# Editing a nanobody against a bacterial ATP synthase subunit

The target was a bacterial protein containing the N-terminal domain of the ATP synthase F1 delta/epsilon subunit, and the binder was a 125-residue nanobody. Every structure and outcome described here was computed, and none was measured.

Target sequence: MKKFKFELVGIEKNYLEEEIEALICETDLGEISILANHHPLITVVKKGEIKIKKNGEIQKILLPFDSILEVKENKARILTMFPI

Starting nanobody: DVQLVESGGGLVQPGGSLRLSCAASGRTISDLIIGWFRQAPGKEREFVVAITWDGDTLDAVSLEGRFTISRDNAKNTVYLQINSLRPEDTAVYYCASLKFLIITENGVRAIETYWGQGTLVTVSS

Here is the predicted structure of the unmutated complex.
């Protein structure tokens, strides 16, 4: 399957940057799946379990805060805001 | 910043039990992922068990359910109950706060980990 860049970022740093095949997460309007070359999108991702498909393996990431998902230019970025 | 202080380690006989405590300050534990890790002499630190903000738990399958995590939000403290202790459980046990936990087929990967000082558990006859 085609790959795209996935980033997990905060205000001051990039916590994770990987090439993945799929991102599955929960939004206010239900579950969404992001694949390579997905149309542009900005939405809220609910805290909880999100999934990535990396090299054929499904991995689960525990996301502790509601975050913003931005998809554009074959990249998906989840911006999360940790309290101090 | 979060500060984590472990206590409750000591010398125990095989088959015994211990409860470790992890007192947190600076942050509210119900907003965090808190995990227990251990490091035996000459080995790398390994994941034992974690508790999420919602109280869900995740344990290492290889530990056969002998390790139970719990927390007391009013005391801002996480506990590790260790039962049926074996000599191979001898290790320094670390409490940790994690920003992200990634669960794979073969284990877990913690991202942005803040460690306590550790407490030594020795299991010997």
């Amino acid at each position: 399957m085609k790959k795209f860049k996935f980033e997990l970022v905060g205000i001051e740093k990039n916590y994770l940057e990987e090439e993945i095949e799929a991102l599955i997460c929960e939004t206010d309007l239900g579950e969404i799946s992001i694949l390579a070359n997905h149309h542009p999108l900005i939405t809220v991702v609910k805290k909880g379990e999100i999934k990535i498909k990396k090299n054929g393996e499904i991995q689960k990431i525990l996301l502790p805060f509601d975050s913003i998902l931005e998809v554009k230019e074959n990249k998906a970025r989840i911006l999360t805001m940790f309290p101090i | 910043d979060v500060q984590l202080v472990e206590s409750g380690g000591g010398l125990v006989q095989p088959g015994g039990s211990l409860r470790l405590s992890c007192a947190a300050s600076g942050r509210t534990i119900s907003d965090l992922i808190i995990g227990w890790f251990r490091q035996a002499p000459g080995k790398e630190r390994e994941f034992v068990v974690a508790i999420t903000w919602d109280g869900d738990t995740l344990d290492a399958v290889s530990l056969e359910g002998r390790f139970t995590i719990s927390r007391d939000n009013a005391k801002n403290t996480v506990y590790l109950q260790i039962n049926s202790l074996r000599p191979e459980d001898t290790a320094v046990y670390y409490c940790a706060s994690l920003k992200f936990l990634i669960i794979t087929e073969n284990g877990v990967r913690a991202i942005e980990t803040y460690w306590g000082q550790g407490t030594l558990v020795t299991v010997s006859s």

Residues are numbered sequentially along each chain, without an antibody numbering scheme.

The starting design sat on the target mainly through its CDR3 loop. Binder L101 and I103 made backbone hydrogen bonds with target L62 and K60, pairing with that strand. Binder F100 lay against target L8, Y15, P64, T80 and F82, while W53, from CDR2, covered target G48, L62, L63 and P64. Binder R109 and E112 formed salt bridges with target E18 and K13, respectively. Each round edited the working design, the best one so far, and was compared with it.

Round 1. With L101Y in CDR3, the modelled interface deteriorated sharply. The leucine had packed on target L62 and hydrogen-bonded to its backbone, whereas the tyrosine only grazed target K60. Binder F100 gained contact with target I61, but W53 lost G48, L63 and P64. The larger ring probably could not fit without disturbing the strand pairing.

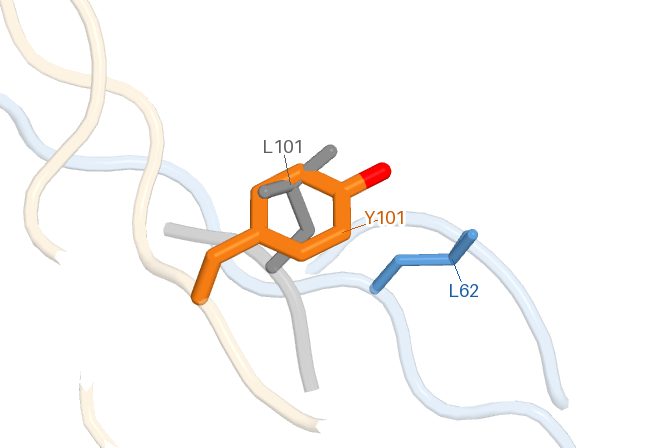
L101Y beside target L62, with the old side chain in gray, the new one in orange and the target in blue. Throughout, dashed lines are the polar contacts of just the one model drawn; only those that persist from model to model count as bonds in the text.

Round 2. The CDR1 edit D31E left the modelled interface essentially unchanged. Aspartate and glutamate both just brushed target F65, so lengthening the acidic side chain appeared to offer nothing at this edge of the site. The working design stayed as it was.

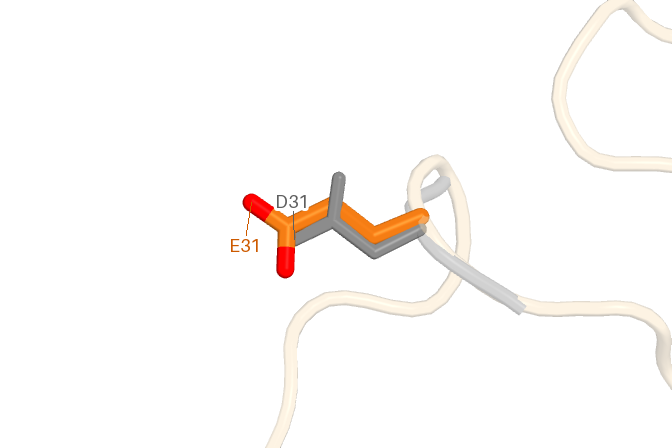
The D31E edit, with no target residue near enough to be drawn.

Round 3. I33T, also in CDR1, caused a large deterioration in the modelled interface. The isoleucine had made only glancing contact with target L62, yet the threonine variant could not be placed reliably on the target. So light a contact does not explain the result, though the isoleucine may have supported the neighbouring binder loops.

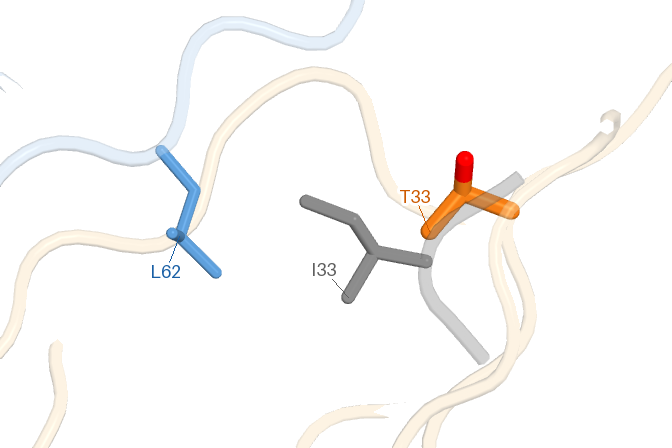
The I33T edit shown with target L62.

Round 4. After E112W in CDR3, the modelled interface deteriorated badly. The glutamate had formed a salt bridge with target K13 and rested against Y15. With tryptophan, no dependable pose emerged. The edit removed a charge and added considerable bulk, and there may have been no room for the indole ring.

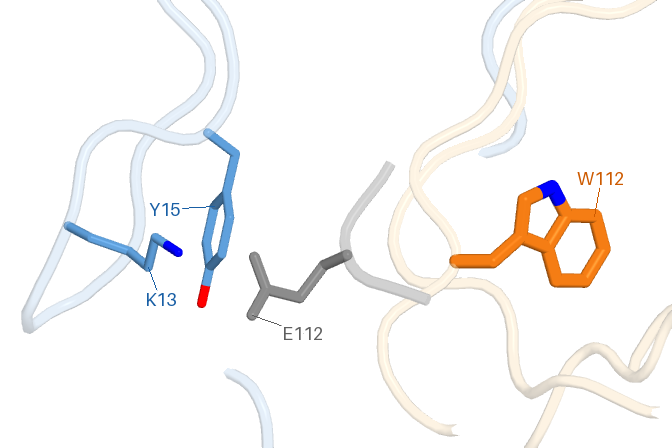
E112W near target K13 and Y15, with the variant laid onto the earlier design's pose.

Round 5. The CDR3 pair K99D/I111L made the modelled interface deteriorate steeply. Binder K99 had hydrogen-bonded to target Y15 and packed against Y15 and F82, while the aspartate kept only F82. Position 111 met target L16 with either side chain. The new acid might have been repelled by binder E112, but this round could not separate the two edits.

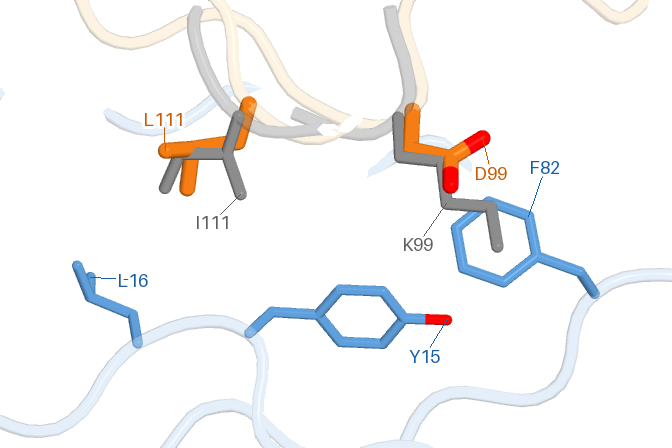
K99D/I111L with target Y15, L16 and F82.

Round 6. I102E brought a severe deterioration of the modelled interface. This CDR3 isoleucine had lain against target Q59 and I61, and the glutamate variant found no convincing pose. Replacing a hydrophobic side chain with a charged one between the two strand-pairing residues was probably costly, since an acid must shed water to enter such a contact.

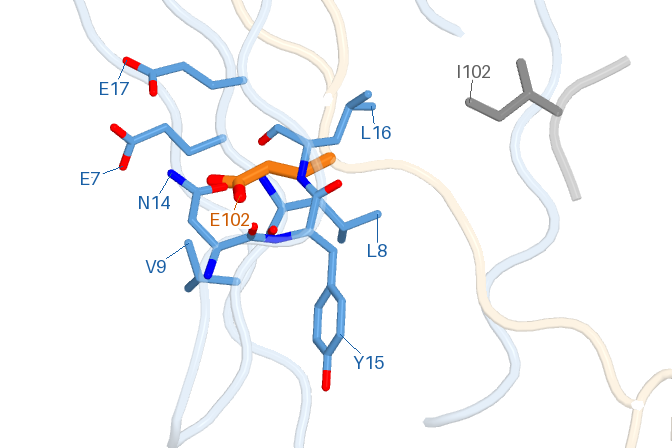
I102E laid onto the earlier design's pose, with target residues including L8, Y15, L16 and E17.

Round 7. When R109Y was made in CDR3, the modelled interface deteriorated greatly. The arginine had formed a salt bridge with target E18, despite the like charge of nearby target K54. The tyrosine made no lasting contact. Binder I102 also lost target I61, and E105 lost its backbone hydrogen bond to target E57. New contacts from binder D54 to target K47 and from F100 to target L63 did not compensate, suggesting that the arginine helped anchor the loop.

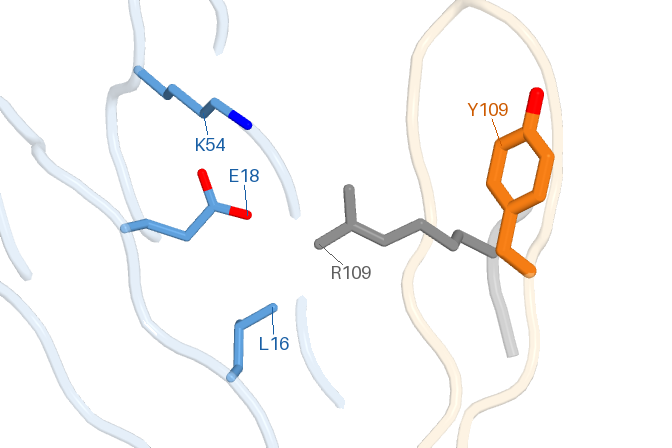
R109Y with target L16, E18 and K54.

Round 8. L101I made the modelled interface deteriorate, though less than tyrosine had. The isoleucine kept the backbone hydrogen bond to target L62 but lost the packing against it, and binder W53 lost target G48. The two side chains are isomers, so shape seems to have mattered: isoleucine branches closer to the backbone than leucine does.

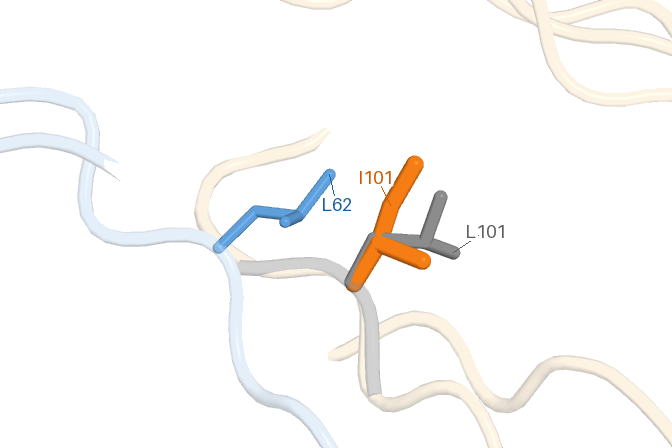
The L101I edit next to target L62.

Round 9. With the CDR3 edit I111M, the modelled interface plainly deteriorated. Isoleucine had packed against target L16, while methionine only skimmed Y15 and L16. A flexible, unbranched chain apparently filled this spot less well, despite also being hydrophobic.

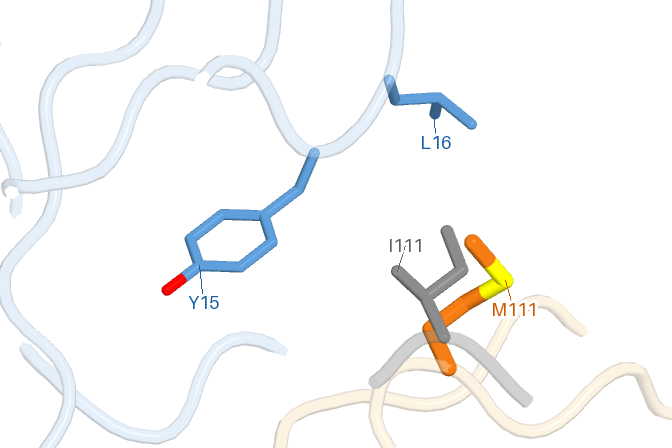
I111M with target Y15 and L16.

Round 10. D31N made no appreciable difference to the modelled interface. The neutral asparagine settled against target F65, which the aspartate had only brushed, and binder F100 picked up target L63. These added contacts brought no clear predicted benefit, so the starting sequence remained the working design.

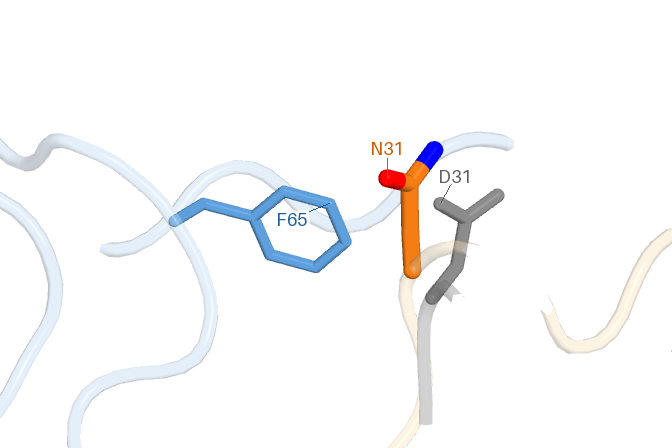
The D31N edit beside target F65.

Round 11. With I111L/E112G, the modelled interface improved greatly, and this variant became the working design. Leucine preserved the packing on target L16. Glycine gave up the salt bridge with target K13 and kept only a faint contact with Y15. Binder F100 gained target L63, while K99 lost its hydrogen bond to Y15. The contacts alone hardly account for the gain. Glycine's small size and backbone freedom may have let the loop settle, but the edits came together and neither can take sole credit.

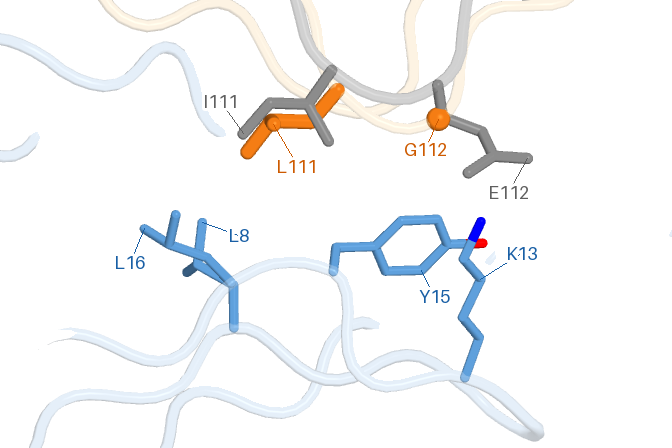
I111L/E112G with target L8, K13, Y15 and L16.

Round 12. F100P/G112S led to a large deterioration of the modelled interface. Binder F100 had spanned target L8, Y15, L63, P64, T80 and F82, G112 had lightly touched Y15, and the variant had no reliable pose. Proline removes the aromatic ring and constrains the backbone, while serine adds a side chain where there was none. Either could have contributed.

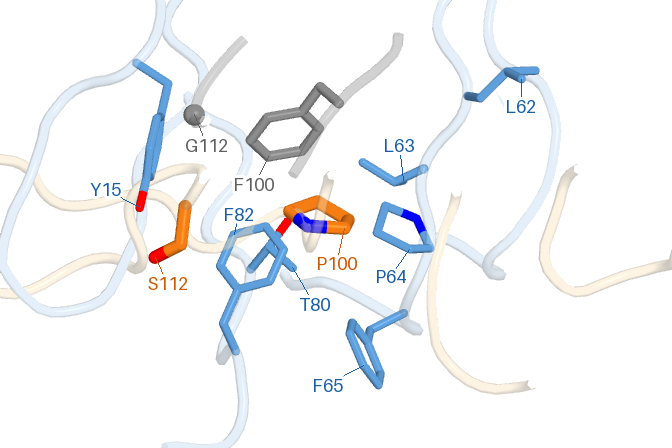
F100P/G112S laid onto the earlier design's pose, with target residues including Y15, P64, T80 and F82.

Round 13. Under L101D, the modelled interface deteriorated drastically. Leucine's packing and backbone hydrogen bond with target L62 gave way to an uncertain placement of the whole binder. A short, charged side chain was presumably a poor partner for this hydrophobic target residue.

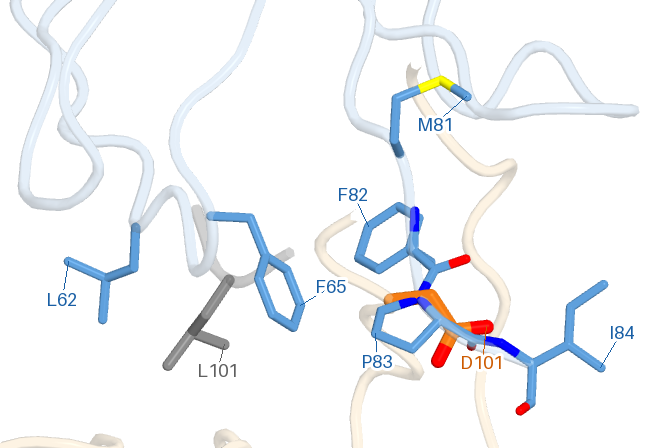
L101D laid onto the earlier design's pose, with target residues including L62, F65 and F82.

Round 14. G112Q made the modelled interface deteriorate heavily. Glycine had only grazed target Y15, and glutamine formed no stable contact of its own. The losses appeared elsewhere: binder F100 left target P64 and T80, and binder L111 left target L16. This suggests that a side chain at 112 can shift the loop away from its hydrophobic contacts.

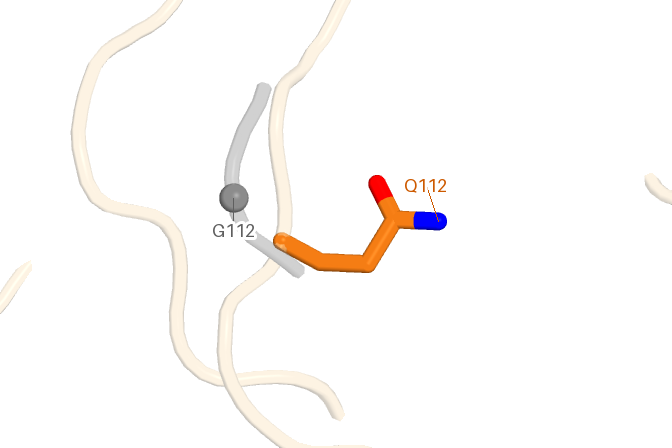
G112Q with the old binder laid onto the new pose and no target residue near enough to be drawn.

Round 15. Given F100V/L111V, the modelled interface deteriorated by a wide margin. Valine at 100 still reached target L8, Y15 and F82, but lost L63, P64 and T80. Valine at 111 met target Y15 instead of L16. Both side chains shrank and probably left space unfilled, although their shares of the loss are unknown.

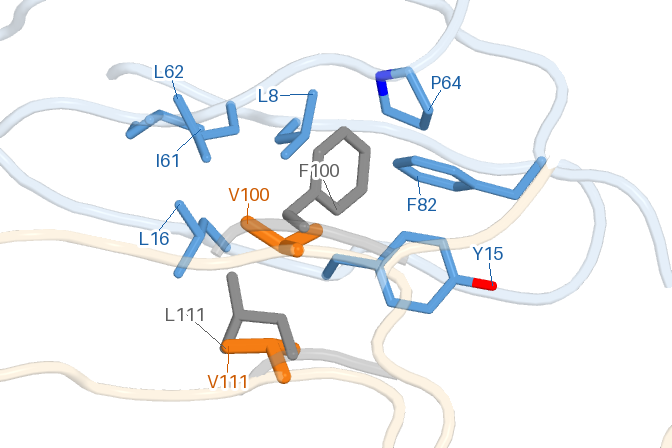
F100V/L111V with target residues including L8, Y15, L16, P64 and F82.

Round 16. L101E/E105W produced a major deterioration in the modelled interface. Binder L101 had paired with target L62, and E105 had packed on target E57 and made a backbone hydrogen bond to it, despite their like charges. The variant yielded no trustworthy pose. An acid at 101 could have been enough, given round 13, so little can be concluded about tryptophan at 105.

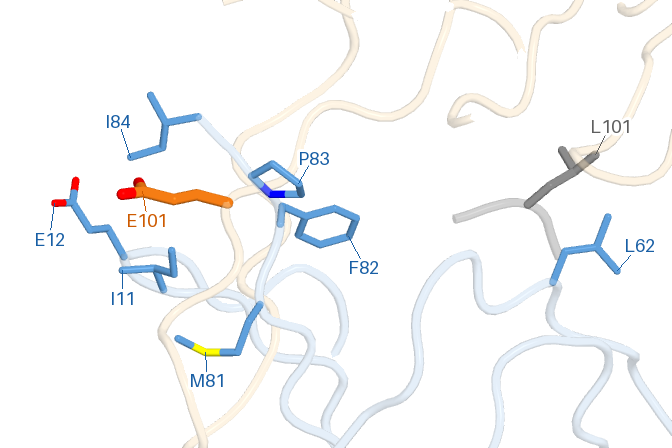
L101E laid onto the earlier design's pose, with target residues including L62, M81 and F82.

Round 17. With K99D alone, the modelled interface improved, and the edit joined the working design. The lysine had packed on target Y15 and F82. Aspartate kept that packing and added a hydrogen bond to Y15 and a salt bridge with target K13. Binder L111 gained contact with Y15, and binder Y114 hydrogen-bonded to K13. This variant differed from that of round 5 only in having glycine at 112, so removing E112 plausibly freed D99 to partner K13 without a competing acid.

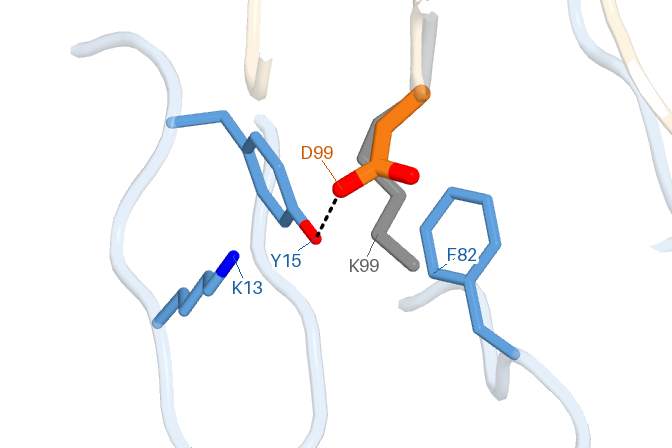
K99D with target K13, Y15 and F82.

Round 18. L32Y in CDR1 improved the modelled interface and was carried forward. The leucine had made no consistent target contact, whereas tyrosine packed against target F65 and F82. Its ring probably extended the aromatic cluster around F82, outweighing the loss of the hydrogen bond between binder Y114 and target K13.

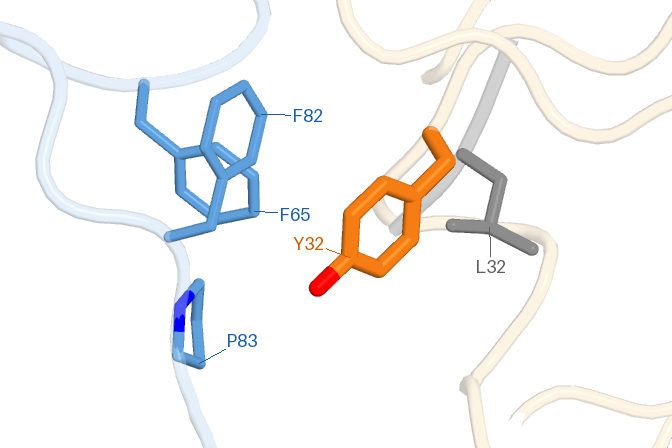
L32Y with target F65, F82 and P83.

The best design overall carried L32Y/K99D/I111L/E112G. Its interface was confidently predicted and greatly improved over the start, though whether it really binds is unknown.

Final nanobody: DVQLVESGGGLVQPGGSLRLSCAASGRTISDYIIGWFRQAPGKEREFVVAITWDGDTLDAVSLEGRFTISRDNAKNTVYLQINSLRPEDTAVYYCASLDFLIITENGVRALGTYWGQGTLVTVSS

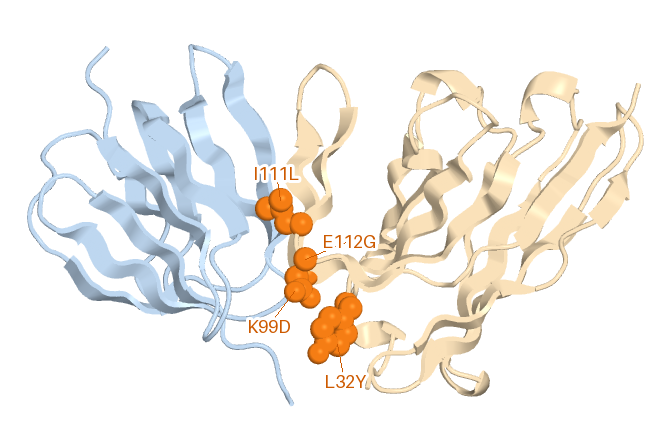
The final complex, with the target in pale blue, the binder in pale orange and the side chains that differ from the start as orange spheres.

For this target, the predictions favor a CDR3 that pairs with the target strand at K60 and L62 through binder positions 101 and 103, with hydrophobic side chains around it. Position 101 did best with leucine, and tyrosine, isoleucine and aspartate all fell short. The broad patch from target L8 and Y15 to P64 and F82 appears to suit phenylalanine at 100, flanked by W53 and by tyrosine at 32, which reaches target F65. Isoleucines at 33 and 102 are worth keeping, as is a branched hydrophobic residue at 111, where the final leucine rested on target Y15.

Among the polar contacts, the predictions favor arginine at 109 opposite target E18, and aspartate at 99 opposite target K13 and Y15 when 112 is glycine. Position 31 tolerated both substitutions tried. They argue against charges at 101 or 102, bulky side chains at 112, shrinking 100 and 111 together, and having acids at both 99 and 112.